# Substitutions in a minibinder against the ATP synthase epsilon chain

The target is the epsilon chain of ATP synthase from Alphaproteobacteria, a subunit of the enzyme's central stalk. The site lies mostly on β-strands, where exposed hydrophobic side chains sit alongside charged ones.

Target sequence: MENKIIFDLISPEKSIFSSEVDMVVVPGIEGDFGVLPEHCPLISELRPGEIEIFKDNKKEQTFFIGGGFAEARREGCTVLASFVKDPKNLDKNAVETEIQKLKNKLENASQEKKVDIEKELEIQEKILGFINKK

Starting binder, 72 residues in three helices: SREEREEQKRARRKLERFAKAMLKFVEGDEKLRKELEKKFKEFMSKEDPTPEEIEEFQIEMIREVADEMRRR

Co-folded model of the target and the binder:
Amino acid sequence: MENKIIFDLISPEKSIFSSEVDMVVVPGIEGDFGVLPEHCPLISELRPGEIEIFKDNKKEQTFFIGGGFAEARREGCTVLASFVKDPKNLDKNAVETEIQKLKNKLENASQEKKVDIEKELEIQEKILGFINKK
Amino acid sequence: SREEREEQKRARRKLERFAKAMLKFVEGDEKLRKELEKKFKEFMSKEDPTPEEIEEFQIEMIREVADEMRRR
Repeated sequence: MENKIIFDLISPEKSIFSSEVDMVVVPGIEGDFGVLPEHCPLISELRPGEIEIFKDNKKEQTFFIGGGFAEARREGCTVLASFVKDPKNLDKNAVETEIQKLKNKLENASQEKKVDIEKELEIQEKILGFINKK
Repeated sequence: SREEREEQKRARRKLERFAKAMLKFVEGDEKLRKELEKKFKEFMSKEDPTPEEIEEFQIEMIREVADEMRRR
């Protein structure tokens, strides 16, 4: 009797997560949205951000993704993510070091490279925020 | 109708952005990239696919990549 969906989280190398869940919340480019049983068909581009997985009315697990695509449907949701980070495997000091490294690079970058460095810096700062929320 | 043609143009532009992003997603797998590139080229050579046909194709591509990655 439980309304469940199958959630698949796929990286370029392999499947990261595949299980029945109550709901997932994904970082759509137009805003976070939830996928529940009987969701109408939808394809959405995703921005870098958090995926939240709910079981038994609780946020059971989160992942950070670098962006990608979600396909929502009546029986499930599939996410192709450019990269996936599990907070349990992240090293806060390594992320902080990378942020400082990017800030140093930004000081001397050409205008064209500035844009790319700023995008990477934003992603790393979002990852740091994700780590700090636990 | 005019409204349908505008919707088709929007859907085609979304397909083009989708194709670029999907080929980027699989760029590290030359065999899969070439297979997807061929499928995108074949689909994009069709005249006047409906927005529904485009969406169905996008779904098929997402599922095909997901299935391949599950096998690894």

Every structure and binding outcome described here is a computational prediction, not a measurement.

Initially, binder helix 1 lies against target F69, L80 and the region around P12. Binder helix 3 runs from target I43 and E71 across to I10 and D8. Each candidate is made from the running best and compared with it, beginning with this design.

## Candidate 1: E55R and R70Q

In binder helix 3, E55 grazes target I43, and R70 forms a salt bridge with target D8. Substituting both is strongly disfavored by the calculation.

R55 brushes target P41 and I43, while Q70 hydrogen-bonds to target D8 and rests on I10. Binder R63 stops packing against target E71. Losing the charge pair with D8 may be costly, but this candidate cannot separate the two substitutions.

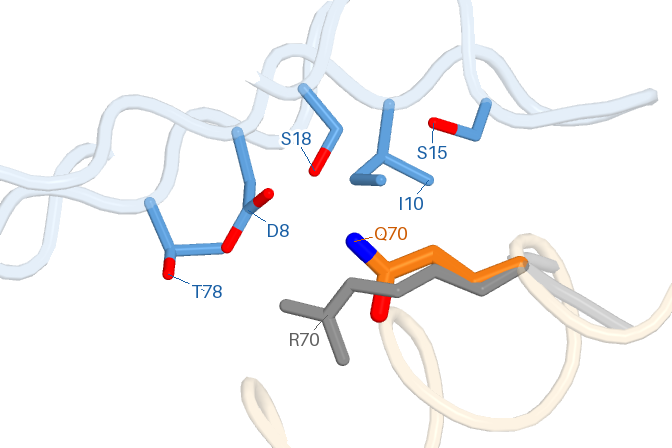
R70Q near target D8, I10 and S15, with the old side chain gray, the new one orange and target residues blue. Only one of the repeated predictions is pictured each time, with dashes for its possible hydrogen bonds; some don't hold up in repeat predictions, and the text doesn't count them.

## Candidate 2: R63N and V65L

Binder R63, in helix 3, packs and forms a salt bridge with target E71, close to the like charge of target R73. Nearby, binder V65 sits on target L80. With both replaced, computed binding goes down sharply.

The complex is too uncertain to assign new contacts. A lost salt bridge or crowding by the larger leucine could be responsible.

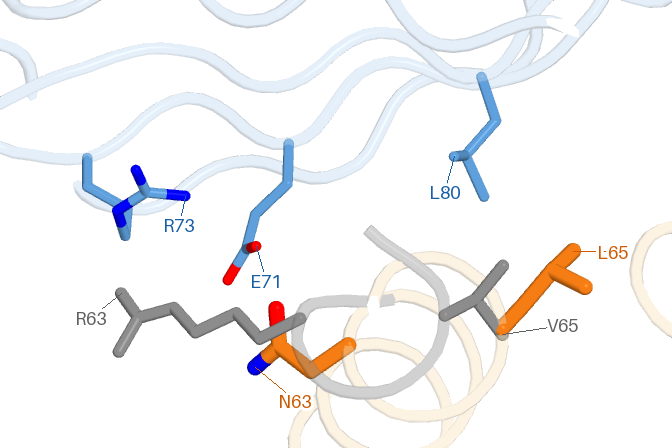
R63N and V65L with target E71, R73 and L80.

## Candidate 3: R70S

Binder R70, the salt-bridge partner of target D8, now changes alone. The candidate comes out far behind in the prediction.

Serine makes only glancing contact with target I10 and S15. The long, positive side chain reaching D8 therefore appears important, which also fits the result with neutral glutamine in candidate 1.

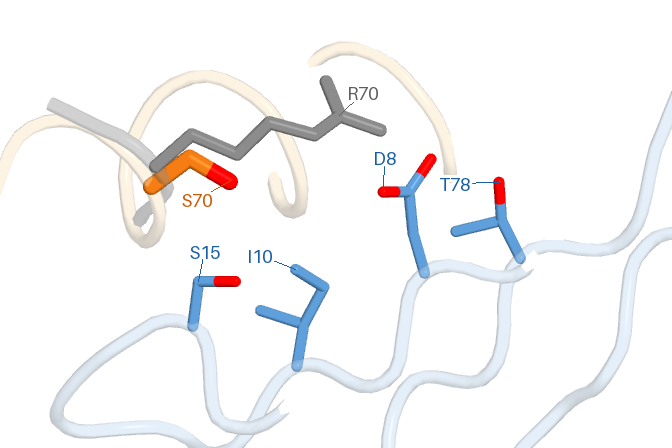
R70S beside target D8, I10 and S15.

## Candidate 4: E55D

This substitution shortens binder E55, which lightly touches target I43, and keeps its charge. Predicted affinity is essentially unchanged.

D55 still skims target I43, although binder I62 loses its packing there. Position 55 seems too peripheral for its length to matter, and the starting design remains the running best.

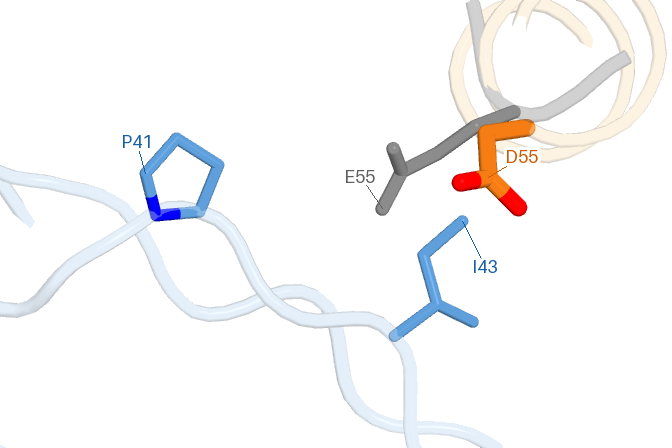
E55D with target P41 and I43.

## Candidate 5: M69I

Near the end of helix 3, binder M69 contacts target I10, P12, E13 and K14, and its backbone hydrogen-bonds to that of target S15. Isoleucine here is favored by the calculation.

I69 keeps target I10, P12 and K14, without the E13 contact or the hydrogen bond. The contacts alone do not explain the gain, though a branched, less flexible side chain may give up less freedom on binding. M69I is carried forward.

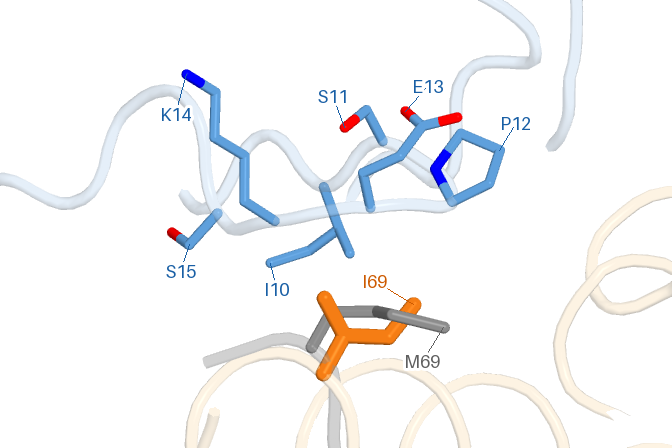
M69I against the target stretch from I10 to S15.

## Candidate 6: E55Q

In the new running best, binder E55 lies at the fringe of target P41, L42 and I43. Exchanging its acid for an amide leaves computed binding about level.

Q55 makes faint contact with target P41 and I43, suggesting that the charge contributes little. The substitution is not kept.

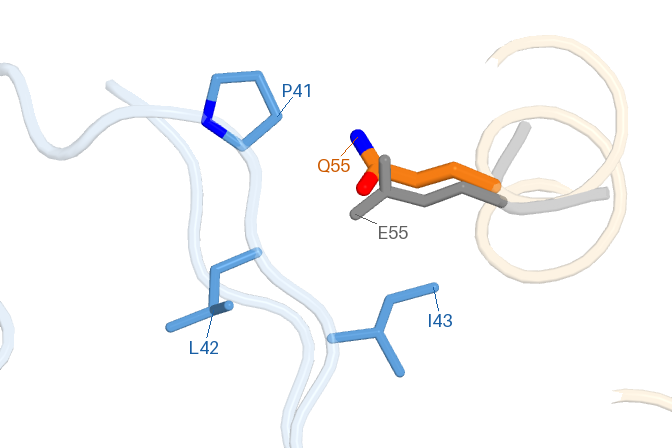
E55Q near target P41, L42 and I43.

## Candidate 7: F18L and R70S

Binder F18, in helix 1, leans on target F69, while binder R70 pairs with target D8. Predicted affinity decreases when both change.

L18 still meets target F69, but S70 only grazes target I10 and S15. Binder M22 also loses target L80, and binder R63 loses its salt bridge to target E71. R70S, already disfavored alone, could account for the decline, so the effect of F18L is unresolved.

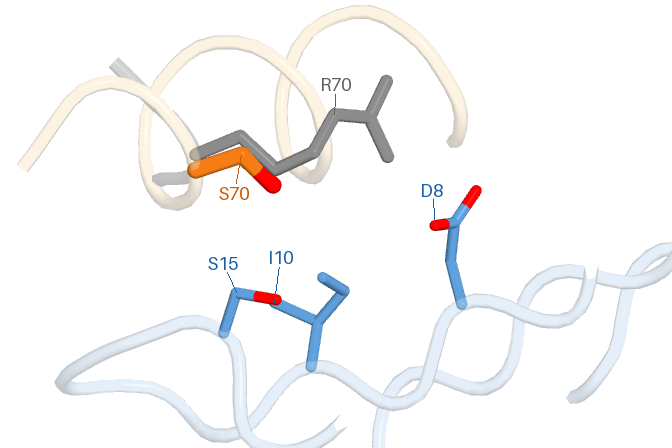
R70S with target D8, I10 and S15.

## Candidate 8: F25W and I59K

Binder F25, in helix 1, nestles among target S11, P12, L80, A81 and S82. Binder I59, in helix 3, contacts target I43 and E71. The pair of substitutions comes out behind in the prediction.

W25 adds target I10 and F69, gives up S82 and hydrogen-bonds to the A81 backbone, while K59 keeps the old partners. Elsewhere, binder M22 leaves target L80, and binder I62 leaves target I43. The bulky indole may displace its neighbors, or lysine may suit the nonpolar I43 poorly. Neither substitution is tested alone.

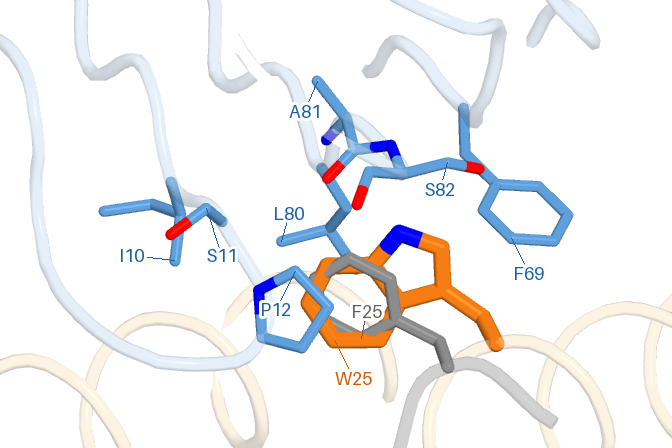
F25W among target I10, P12, F69, L80 and A81.

## Candidate 9: R17M

In the running best, binder R17 of helix 1 forms a salt bridge with target E45. The calculation has no real preference between arginine and methionine.

M17 makes no lasting target contact and is not kept. Unlike the pair with target D8, this salt bridge looks dispensable, perhaps because water compensates for its loss.

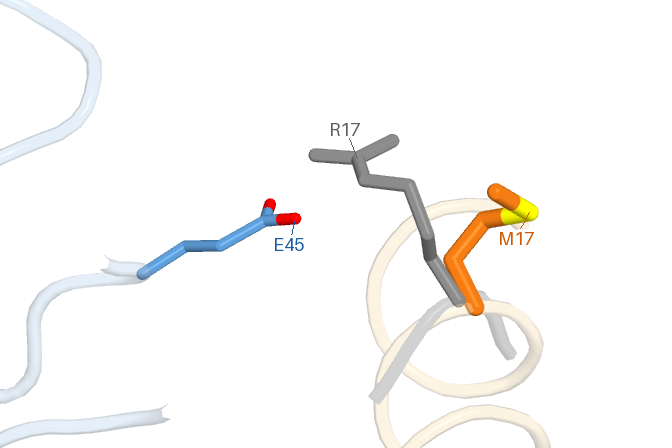
R17M beside target E45.

## Candidate 10: V65K

Lysine replaces binder V65, which rests on target L80 from helix 3. Computed binding goes down steeply.

K65 still touches L80, so the likely problem is chemical: a charged group loses water beside a hydrophobic residue and gains no evident partner. Valine stays.

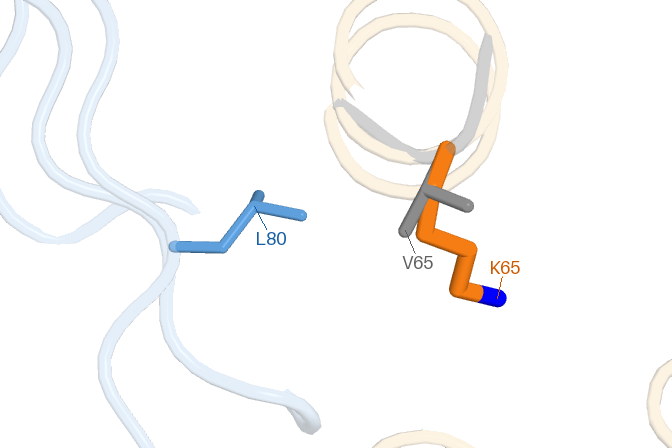
V65K against target L80.

## Candidate 11: K14M and A21F

In helix 1, binder K14 has no consistent target contact, and binder A21 touches target F69. With both substitutions, predicted affinity increases.

M14 now lies against target I43, S44 and F69, and F21 spreads over target G68, F69, L80 and S82. Binder F25 trades target S82 for I10, and binder I62 loses target I43. Fuller hydrophobic coverage around F69 probably explains the gain, though neither substitution can be credited alone. Both join M69I in the running best.

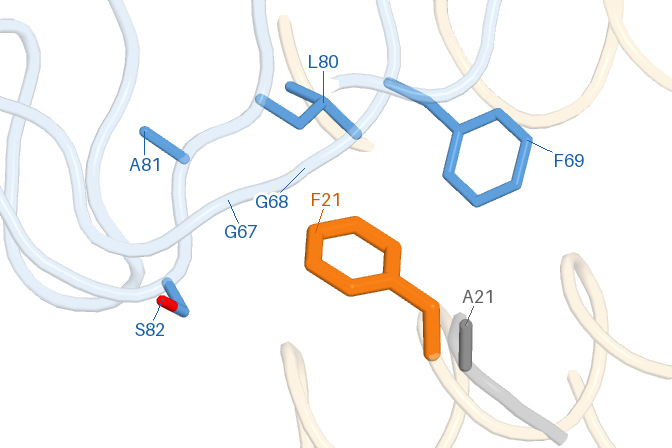
A21F with target G68, F69, L80 and S82.

## Candidate 12: F18N and M22F

Binder F18 and M22, both in helix 1, contact target F69 and L80, respectively. Replacing them together is disfavored by the calculation.

N18 and F22 retain those partners, but binder M14 loses target I43, S44 and F69. Binder F25 regains target S82, and binder E55 and I62 settle against target I43. A polar residue beside F69, or a rigid ring at position 22, may shift helix 1 enough to dislodge M14.

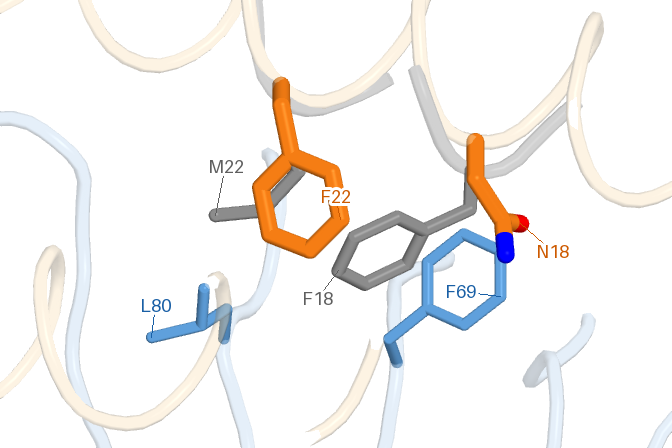
F18N and M22F with target F69 and L80.

## Candidate 13: S45A and I59A

Binder S45, in helix 2, makes no persistent target contact, whereas binder I59 meets target I43 and E71. The double alanine candidate comes out roughly even in the prediction.

A45 remains uninvolved, and A59 keeps only target E71. Binder E55 now packs against target I43, possibly compensating. Neither substitution is retained.

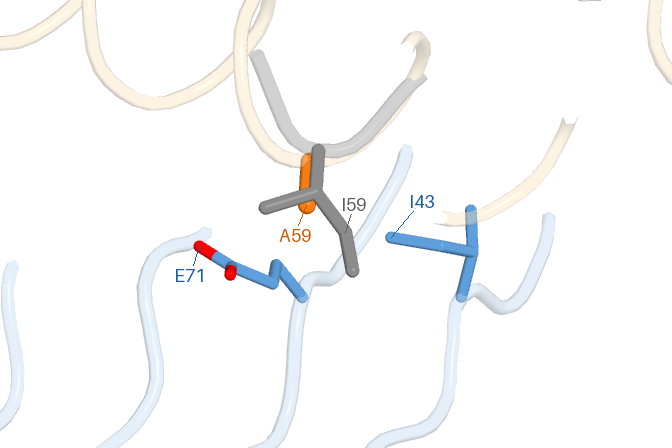
I59A with target I43 and E71.

## Candidate 14: I59A

Binder I59 is now trimmed alone, where it touches target I43 and E71. Computed binding holds about steady.

Again A59 contacts target E71, while binder E55 takes up target I43. A large side chain seems unnecessary at position 59, but the running best stands.

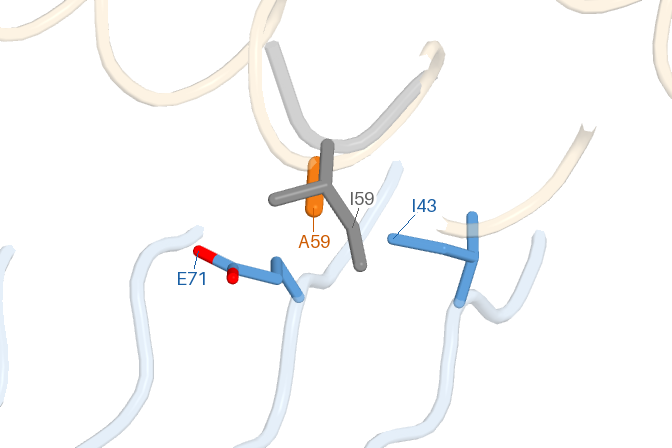
I59A beside target I43 and E71.

## Candidate 15: E7A

Binder E7 sits early in helix 1, without a regular partner on the target. Predicted affinity hardly moves with alanine.

A7 likewise stays out of the interface, which presumably explains the result. It is not carried forward.

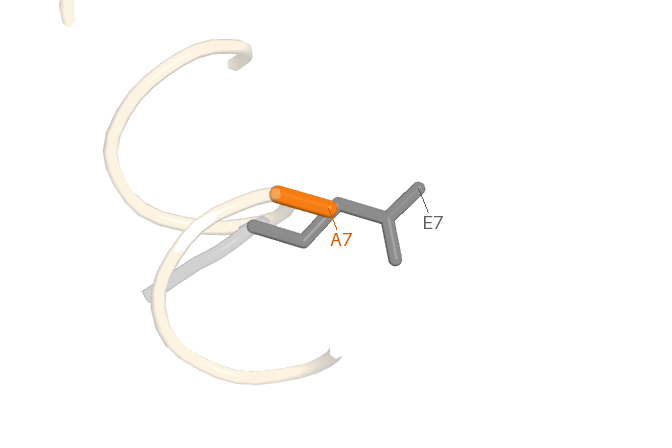
E7A, with no target residue close enough to be drawn.

## Candidate 16: E52A and I59A

In helix 3, binder E52 has no stable target contact, and binder I59 lies on target I43 and E71. The calculation rates the substituted design about the same as the running best.

A52 finds no partner, and A59 keeps target E71. Binder E55 packs against target I43 and hydrogen-bonds to its backbone, with no evident net benefit. Neither substitution is kept.

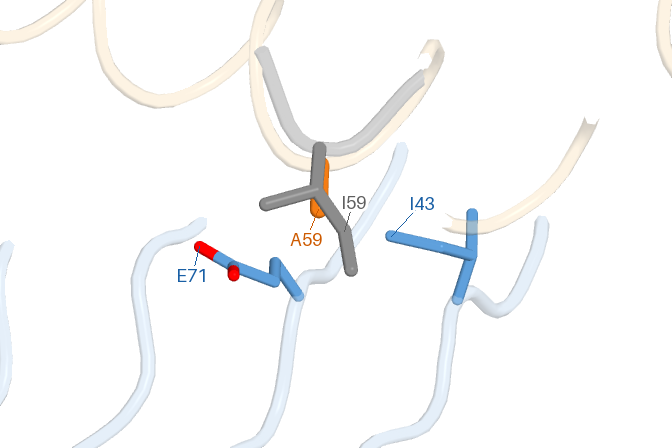
I59A near target I43 and E71.

## The design with K14M, A21F and M69I

The overall best is candidate 11. It comes out far ahead of the starting design in the prediction, and its interface is modelled with confidence.

Final sequence: SREEREEQKRARRMLERFAKFMLKFVEGDEKLRKELEKKFKEFMSKEDPTPEEIEEFQIEMIREVADEIRRR

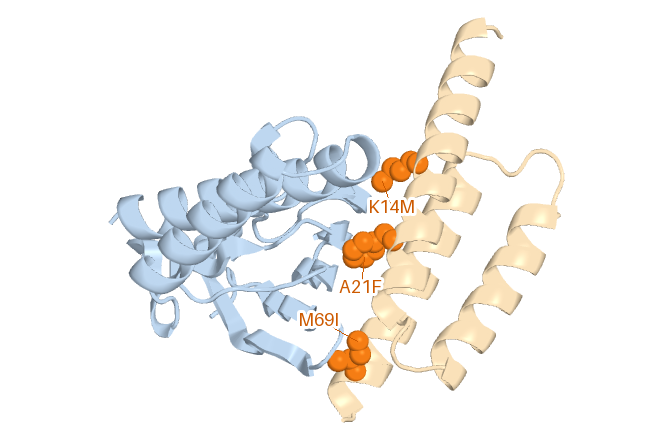
The whole final complex, with the target pale blue, the binder pale orange and the side chains from K14M, A21F and M69I as orange spheres.

## What this target wants from a binder

The predictions favor broad hydrophobic coverage of target F69, L80, I10 and P12. Binder helix 1 supplies methionines at 14 and 22 and phenylalanines at 18, 21 and 25. Helix 3 adds the aliphatic I62, V65 and I69, with isoleucine preferred over methionine at 69.

Among charged contacts, the calculation most clearly favors binder R70 opposite target D8. Binder R63 opposite target E71 may also matter, although it is never changed alone. Binder positions 7, 17, 45, 52 and 59 tolerate the neutral replacements tried, and position 55 accepts aspartate or glutamine.

The predictions argue most directly against removing the arginine at 70 or placing lysine at 65, on target L80. They also disfavor the pairs R63N with V65L, F25W with I59K, and F18N with M22F. The last two suggest avoiding substitutions that add contacts in one place while disturbing hydrophobic packing in another.